Side-chain choices in a minibinder for an ABC transporter ATP-binding protein

The starting design is a helical minibinder of 91 residues, set against the ATP-binding protein of an ABC transporter from Lactobacillaceae. All structures here are computed, so every effect on binding is a prediction, not a measurement.

Target sequence: MLEVKQLDVFIGRKQIIKGASFQVGDGEIVGLIGPNGAGKTTIMKTILALTKFKGQVLVNHQTVTSNHHQALLKVGALIEHPALYPYMTGRQNLALYAQSEVEIDELARALEMETYIDTRAKGYSLGMKQKLGIALALLNHPDLVILDEPMNGLDVEATILVRNLILRMAQKGTAFLISSHILSELERVVSNVVLINKGKILLTDSLKNFQRGNSRYYQITTDNLFASYELLESHGVVSELQKDYLKINAPDLQAAEKLLVENEQYLLTVAPEKLTFEQQVVKSLRSRQEVHQ

Starting design: SIFEELLMKYGKDLRARNPIIFSYLLWFAARLENVADSPYKTKEEKEEELEEIYQDGQKYLEEEREKVGDEELISLYFFVIGAFYEDYRSR

A model of the two together, with the target as the first chain:
């Protein structure tokens, strides 16, 4: 659906985006992850041709250019702030774009906006403005939706409504590119991750593979931790003795379990090493940044 | 704002008569806003880029003139892009 190829973006003499390449397939939900100032918003604006760029951006096999918008006709977006007309009602804002009045009512129900959609957007709270911006981005059954911090300003209930709507549309083939500073929310919706730092793409992977790579270690406890450590070391099974557990490489876990049982040392707990998604991202950024310097 | 007033006055008619060119108008306004609101650009850089966007808009509408075949509608679109350009330029 979306292809970004060797994207370079300058603001003045400063290069903000440095040879960025990634893709978003049909029905994929791609998380764009990185620290503030890494270039996430600049990439999203550039895909919409709001910023000058070198390289290629293709949407549904059509080249995005600075003087034609044909490639963007089936693209919905919410970038930085909802682009709202504050003296129009929420319904009037949607009606500027909507091909169908029925779809306006459907989105209002899905996002629970019925009680205020006919009031002027100027009076909306941050969360109400965000819901309207999301509705604008999802209108007309787009092929690609670009969402910059879509959960910002939403309470827990509204976050669940938006998450479920994104998942339903992706099941029907809609492609999504999403950023969030709340990595736990991003993890719940994405199928793929794209890591960015200092304008460079450091990693592209499926969420499943990214999580599997971070679960390469297990934490085990036994009835005698130090004796178990010495037993494993003496038989060539590498472990790290921690205060309250042994850390073991996932491939070695079965061998370690067998040795413990054979030597009457009782395995009490086995759990994968639990790095938070944020810790996994930080670890990945550090290792790949060192390679690319 | 002036462009909000223009959209309220003309928006429904412009959208109904040619939804593709109307979509261009909204994209055109977004490009102007992105330049005008940039914290990273000098006033001179903004003025130059705003004019480039305006020239792109004029070129687009001129290319579409024959396809549309409605001179009143095309003249209204040219008026609207001029009003948007002047509004963002004056900020």
């Amino acid at each position: 659906m979306l292809e970004v190829k060797q994207l370079d973006v300058f603001i003045g003499r400063k290069q903000i985006i440095k040879g960025a390449s990634f893709q978003v397939g049909d029905g994929e939900i791609v998380g764009l992850i990185g620290p503030n100032g890494a270039g996430k918003t600049t990439i999203m604006k550039t895909i919409l041709a709001l910023t000058k760029f070198k390289g290629q951006v293709l949407v549904n096999h059509q080249t995005v250019t600075s003087n034609h918008h044909q490639a963007l006709l089936k693209v919905g977006a919410l970038i930085e702030h909802p682009a709202l007309y504050p003296y129009m009602t929420g319904r009037q804002n949607l009606a500027l774009y909507a091909q169908s009045e029925v779809e306006i009512d459907e989105l209002a129900r899905a996002l629970e906006m019925e009680t205020y959609i006919d009031t002027r957007a100027k009076g909306y709270s941050l969360g109400m403005k965000q819901k309207l911006g999301i509705a604008l981005a999802l209108l007309n059954h787009p092929d690609l939706v670009i969402l910059d911090e879509p959960m910002n300003g939403l309470d827990v209930e509204a976050t669940i409504l938006v998450r479920n709507l994104i998942l339903r549309m992706a099941q029907k083939g809609t492609a999504f590119l999403i950023s969030s500073h709340i990595l736990s929310e991003l993890e719940r919706v994405v199928s793929n991750v794209v890591l960015i730092n200092k304008g460079k793409i450091l990693l592209t992977d499926s969420l499943k593979n990214f999580q599997r790579g971070n679960s390469r270690y297990y934490q085990i406890t036994t009835d005698n931790l130090f004796a178990s450590y010495e037993l494993l070391e003496s038989h060539g099974v590498v472990s790290e003795l921690q205060k309250d557990y042994l850390k073991i490489n996932a491939p070695d876990l079965q061998a370690a379990e067998k040795l413990l049982v054979e030597n009457e040392q009782y395995l009490l707990t086995v759990a994968p090493e639990k790095l938070t998604f944020e810790q996994q991202v930080v670890k990945s950024l550090r290792s790949r940044q060192e390679v690319h310097q | 704002s002036i462009f909000e007033e223009l959209l309220m006055k003309y928006g429904k008619d412009l959208r109904a008569r040619n939804p593709i060119i109307f979509s261009y108008l909204l994209w055109f306004a977004a490009r102007l806003e992105n330049v005008a609101d940039s914290p990273y650009k000098t006033k001179e850089e903004k003025e130059e880029e705003l004019e480039e966007i305006y020239q792109d808009g004029q070129k687009y509408l001129e290319e579409e003139r024959e396809k549309v075949g409605d001179e009143e509608l095309i003249s209204l679109y040219f008026f609207v892009i001029g009003a948007f350009y002047e509004d963002y330029r004056s900020r």

The binder covers a site made mostly of loops. On its first helix, F3, E4, L7 and M8 meet the target's Y85–M88 loop, while R15 hydrogen-bonds to the backbone of target A95 and L96. On its second helix, W27 lies among target A49, S66–H69 and L72, R31 bonds to the backbone of target S66, and N34 bonds to target K45, T51 and the L50 backbone. From the third helix, E52 forms a salt bridge with target K52. Substitutions always refer to the binder.

1. M8V, S23T and N34W together rank far worse than the start, which remains the running best. The variant cannot be placed reliably, so its contacts are unknown. A bulky tryptophan may not fit where the small N34 amide bonds to the target, but shortening M8, which rests on target M88, or branching residue 23 could also matter.

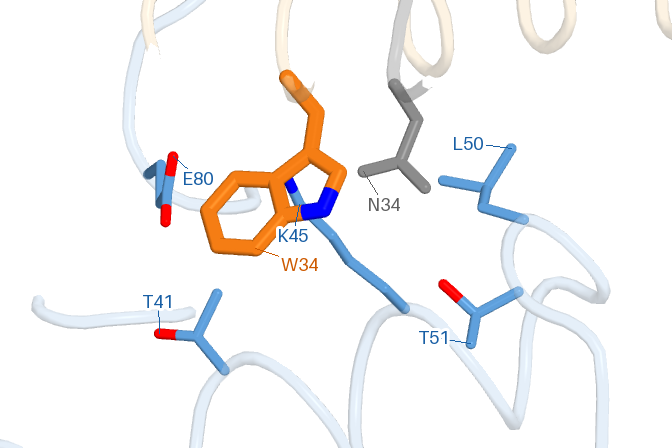
N34W is shown beside target K45, L50 and T51, with the old side chain gray, the new one orange and target residues blue. Dashes in these pictures mark polar contacts in a single prediction; a bond that most other predictions lack is treated as absent in the text.

2. With S23V and K41I, predicted binding is about the same, and the start is retained. Both original residues only graze the target, whereas V23 rests against target H69 and L73, and I41 against target I11. Elsewhere, binder E4 loses its packing with target Y87, and the binder's Y24 backbone loses its bond to target H69. Gains and losses may cancel.

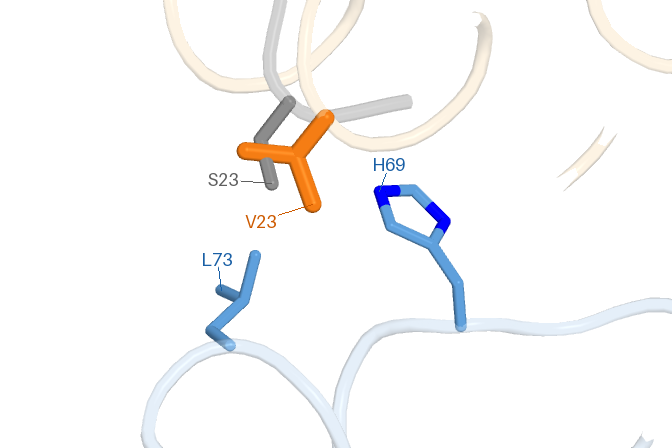
S23V is shown with target H69 and L73.

3. Combining L26F, N34L and E63K makes predicted binding far weaker, and none is kept. Originally, L26 leans on target Y97 and E63 skims target H68; the variant has no dependable pose for comparison. Leucine is close to asparagine in size but cannot make its side-chain hydrogen bonds, a plausible cost that this step does not isolate.

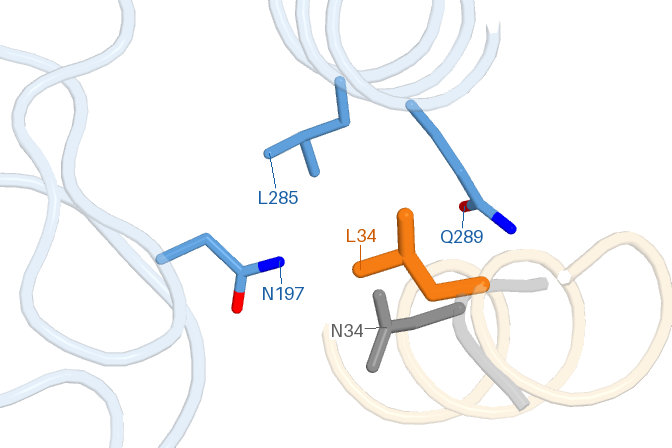
N34L is shown near target N197, L285 and Q289, with the old binder laid onto the new pose.

4. The pair E4L and F22Y ranks better and becomes the running best. L4 gives up glutamate's contacts with target P86 and Y87 and lies against target Y85 and M88, both suitable partners for a nonpolar side chain. Where F22 simply touches target L96, Y22 has a hydroxyl and bonds to that residue's backbone. Binder R15 gains a bond to the backbone of target A98, though it and binder L7 lose some packing. Either substitution could supply the gain.

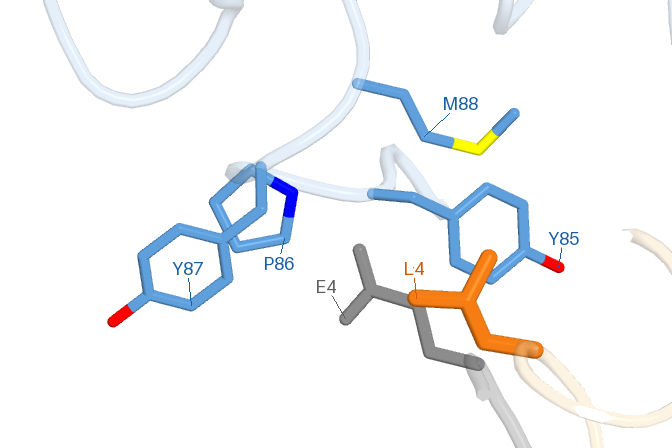
E4L is shown along the target's Y85–M88 loop.

5. R15K alone increases predicted affinity and is carried forward. Lysine keeps the positive charge and bonds to the backbone of target A95 and A98, just as arginine does. The contacts therefore do not explain the improvement.

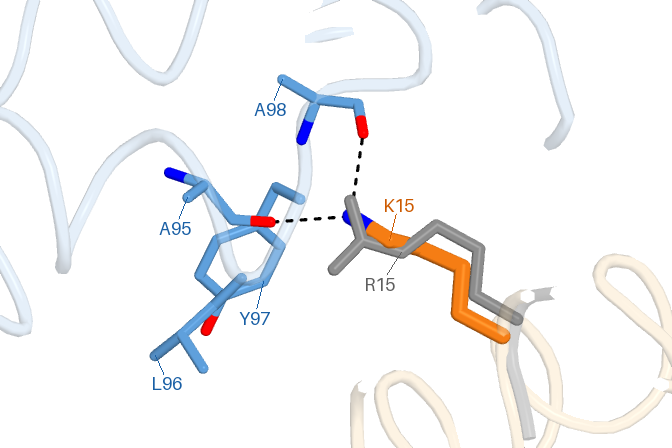
R15K is shown with target A95, L96, Y97 and A98.

6. The reversal L4E is inferior by the score, so leucine stays. Glutamate still touches target Y85 but lacks leucine's contact with target M88, and binder I20 and S23 lose hydrogen bonds to target H69. In this background, nonpolar packing seems more useful than a charged group that finds no bonding partner.

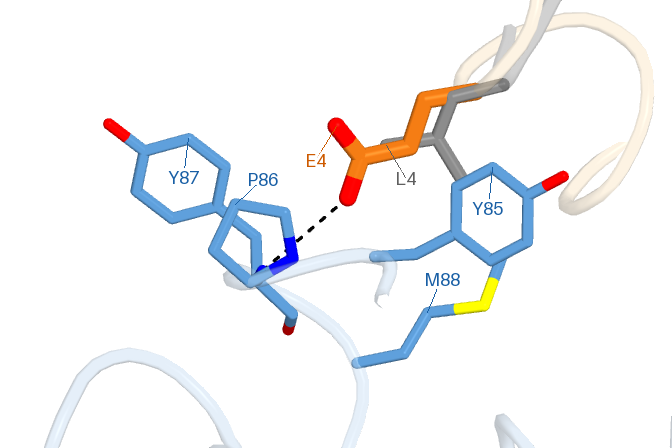
L4E is shown beside target Y85 through M88.

7. A variant carrying Y22M and N34Y is predicted to bind far more weakly and is set aside. Its placement is too uncertain to read. Methionine lacks the hydroxyl that lets Y22 bond to the backbone of target L96, and a ring at binder position 34 may crowd target K45 and L50. Either or both could be responsible.

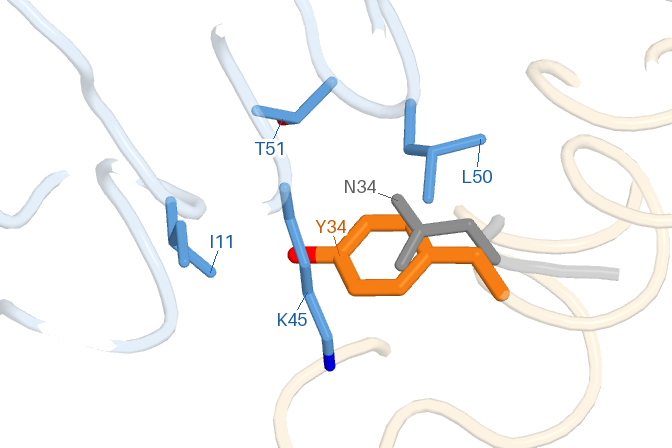
N34Y is shown with target I11, K45, L50 and T51.

8. F3T, L4E and K41L give stronger predicted binding, and all enter the running best. T3 largely withdraws from target Y85, which binder L7 now touches again. E4 lies against target Y85, Y87 and M88 and adds bonds to the backbone of the last two. L41, like the lysine it replaces, contacts target I11. Compare step 6: the smaller neighbor at position 3 may let glutamate settle into the loop, although no single substitution can be credited.

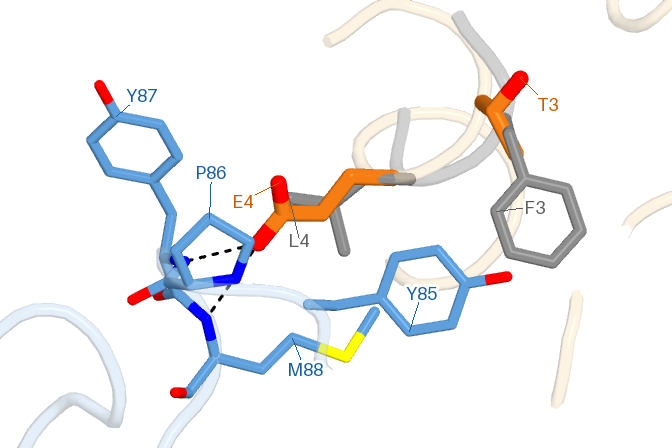
L4E and F3T are shown at the target's Y85–M88 loop.

9. With N34G and Y60I, predicted affinity decreases sharply, and the running best stands. No trustworthy pose emerges. Glycine removes the side chain that meets target K45 and L50 and tends to destabilize helices, while isoleucine replaces a ring that rests on target H68. Their effects cannot be separated.

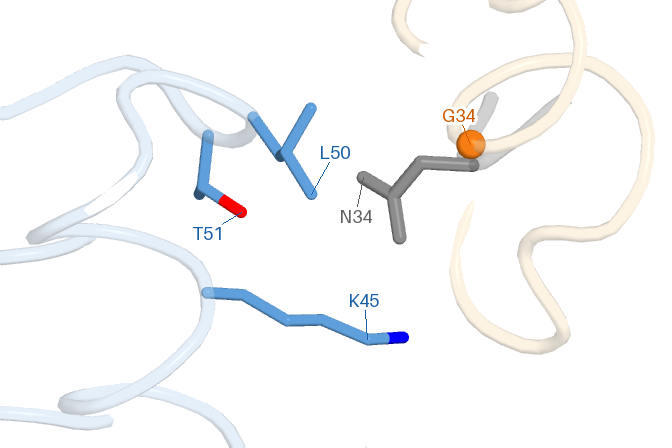
N34G is shown with target K45, L50 and T51.

10. L7F ranks about level with the running best and is not adopted. Phenylalanine touches target Y85 and L96, as leucine does. This patch apparently accepts either hydrophobic shape without rewarding the extra bulk.

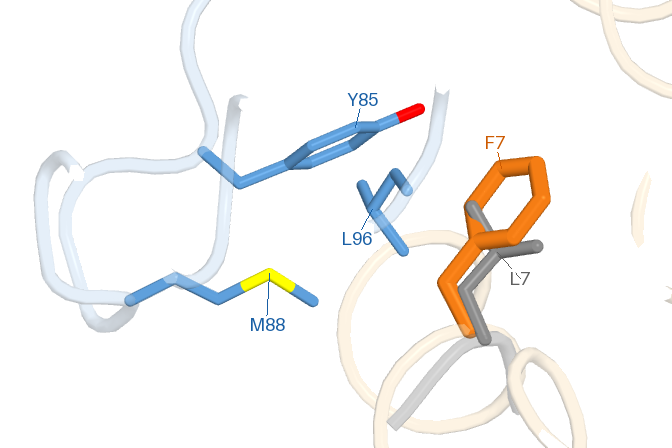
L7F is shown with target Y85, M88 and L96.

11. E4I and E49D leave predicted affinity essentially unchanged, so neither is kept. I4 contacts only target Y85, giving up glutamate's packing and backbone bonds at target Y87 and M88. Meanwhile, D49 turns a marginal contact with target K52 into a salt bridge. The new charge pair may offset the loss at the loop.

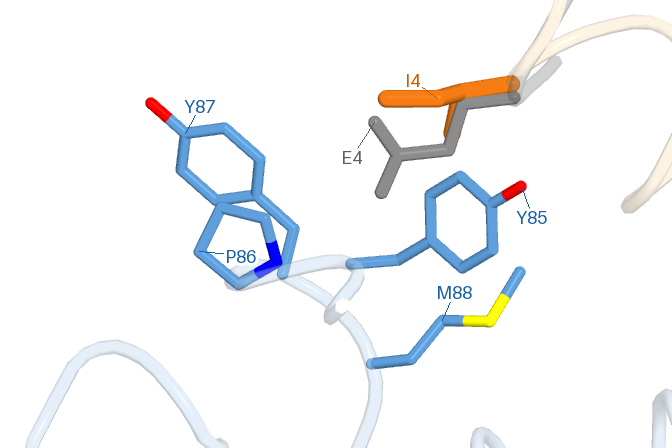
E4I is shown with target Y85, P86, Y87 and M88.

12. The design with R31V and E49R is far inferior by the score and is dropped. V31 still touches target L50 but cannot make arginine's bond to the backbone of target S66. R49 brings a positive charge close to target K52, where repulsion is likely. Binder W27 also loses contact with target H68 and L72, and binder I20 loses its bond to target H69, suggesting a wider disturbance.

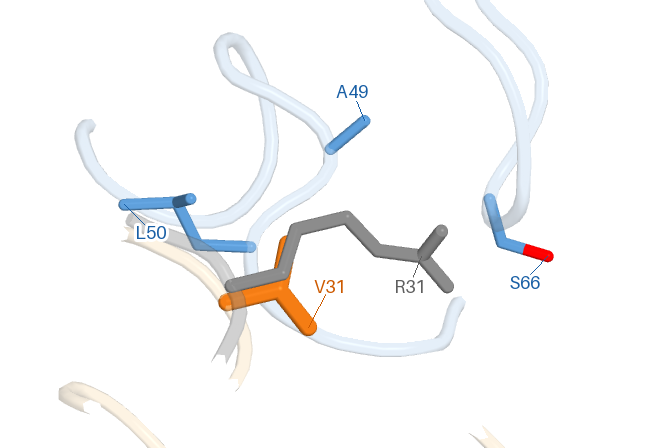
R31V is shown with target A49, L50 and S66.

13. Together, Y22I, Y24F and L26R rank far worse, leaving the running best in place. I22 trades the bond to target L96 for contact with target Y97. R26 stays against target Y97 and reaches the backbone of target L136. F24 still touches target H69, but binder positions 20, 23 and 24 all lose their hydrogen bonds to that histidine. These losses, or the charge replacing L26, may outweigh the new contacts.

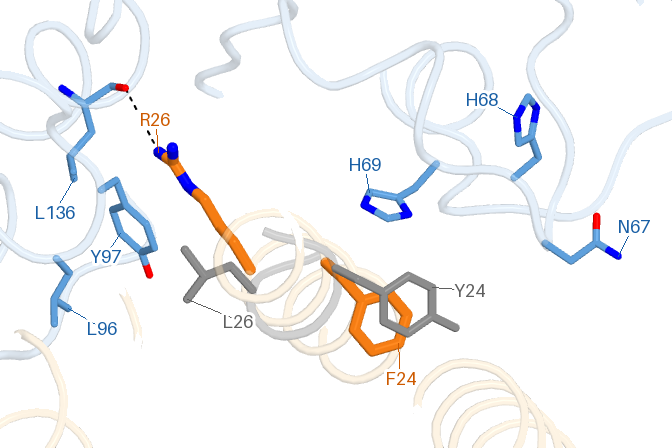
L26R and Y24F are shown with target H69, L96, Y97 and L136.

14. With S38E and D56S, the design is predicted to bind more tightly and becomes the running best. S38 only brushes target I11, whereas the longer glutamate lies against it, presumably through its methylene groups. S56 gives up aspartate's faint contact with target S66, and binder I20 gains packing with target L73. The added packing may help, but neither substitution is tested alone.

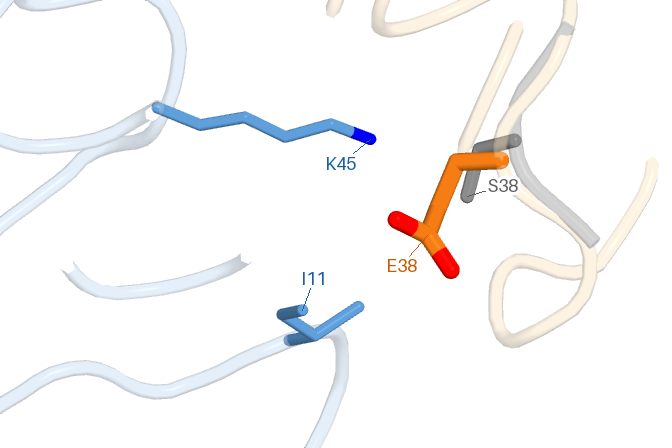
S38E is shown with target I11 and K45.

15. After K15H and W27Q, predicted binding is far weaker, and both are discarded. H15 loses lysine's bonds to the backbone of target A95 and A98 and scarcely reaches that segment. Q27 preserves tryptophan's bond to the backbone of target L48 but none of its packing with target S66, H68, H69 and L72. Shorter reach and lost ring surface are both plausible causes.

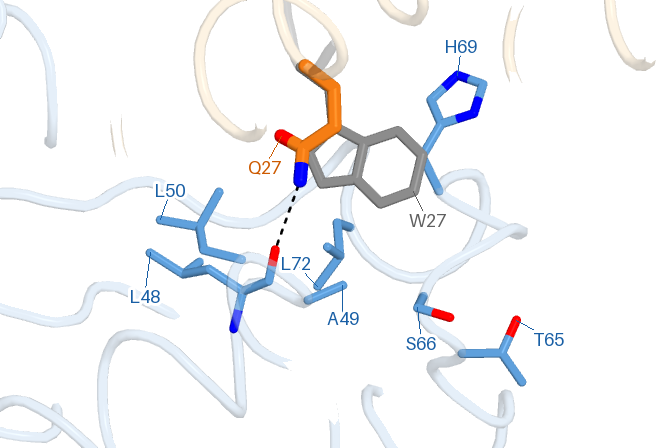
W27Q is shown with target L48, S66, H69 and L72.

The best design overall comes from step 14 and ranks far better than the start, with a confidently predicted interface. It carries F3T, R15K, F22Y, S38E, K41L and D56S, and position 4 is glutamate again.

Final design: SITEELLMKYGKDLKARNPIIYSYLLWFAARLENVADEPYLTKEEKEEELEEIYQSGQKYLEEEREKVGDEELISLYFFVIGAFYEDYRSR

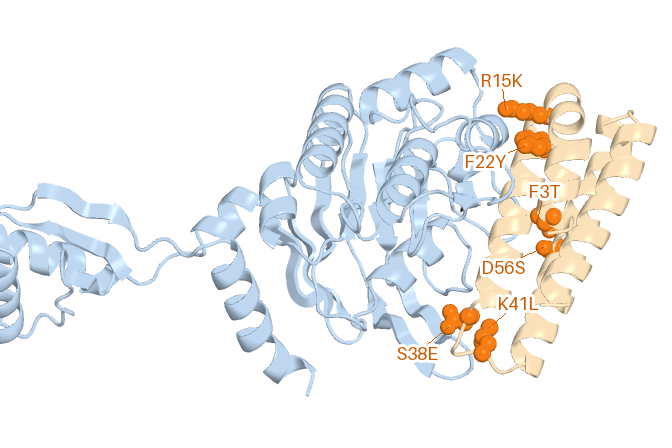
The whole final complex is shown with the target pale blue, the binder pale orange and side chains that differ from the start as orange spheres.

The predictions favor a binder whose second helix combines packing with hydrogen bonds: a large aromatic at 27, a long donor at 31, a compact amide at 34, tyrosine at 22 and a nonpolar residue at 26, with positions 20, 23 and 24 bonding to target H69. On the first helix, lysine is preferred to arginine at 15, and either leucine or phenylalanine serves at 7. Position 4 depends on context, with leucine preferred beside F3 and glutamate fitting well in the T3 background. The best design also covers target I11 with binder residues 38 and 41 and offers acidic partners to target K52.

The predictions argue against replacing binder N34, shortening binder K15, W27 or R31, losing the bonds to target H69, and placing positive charge beside target K52. Each of these cautions is inferred from combined substitutions, with the pattern at binder N34 recurring most often.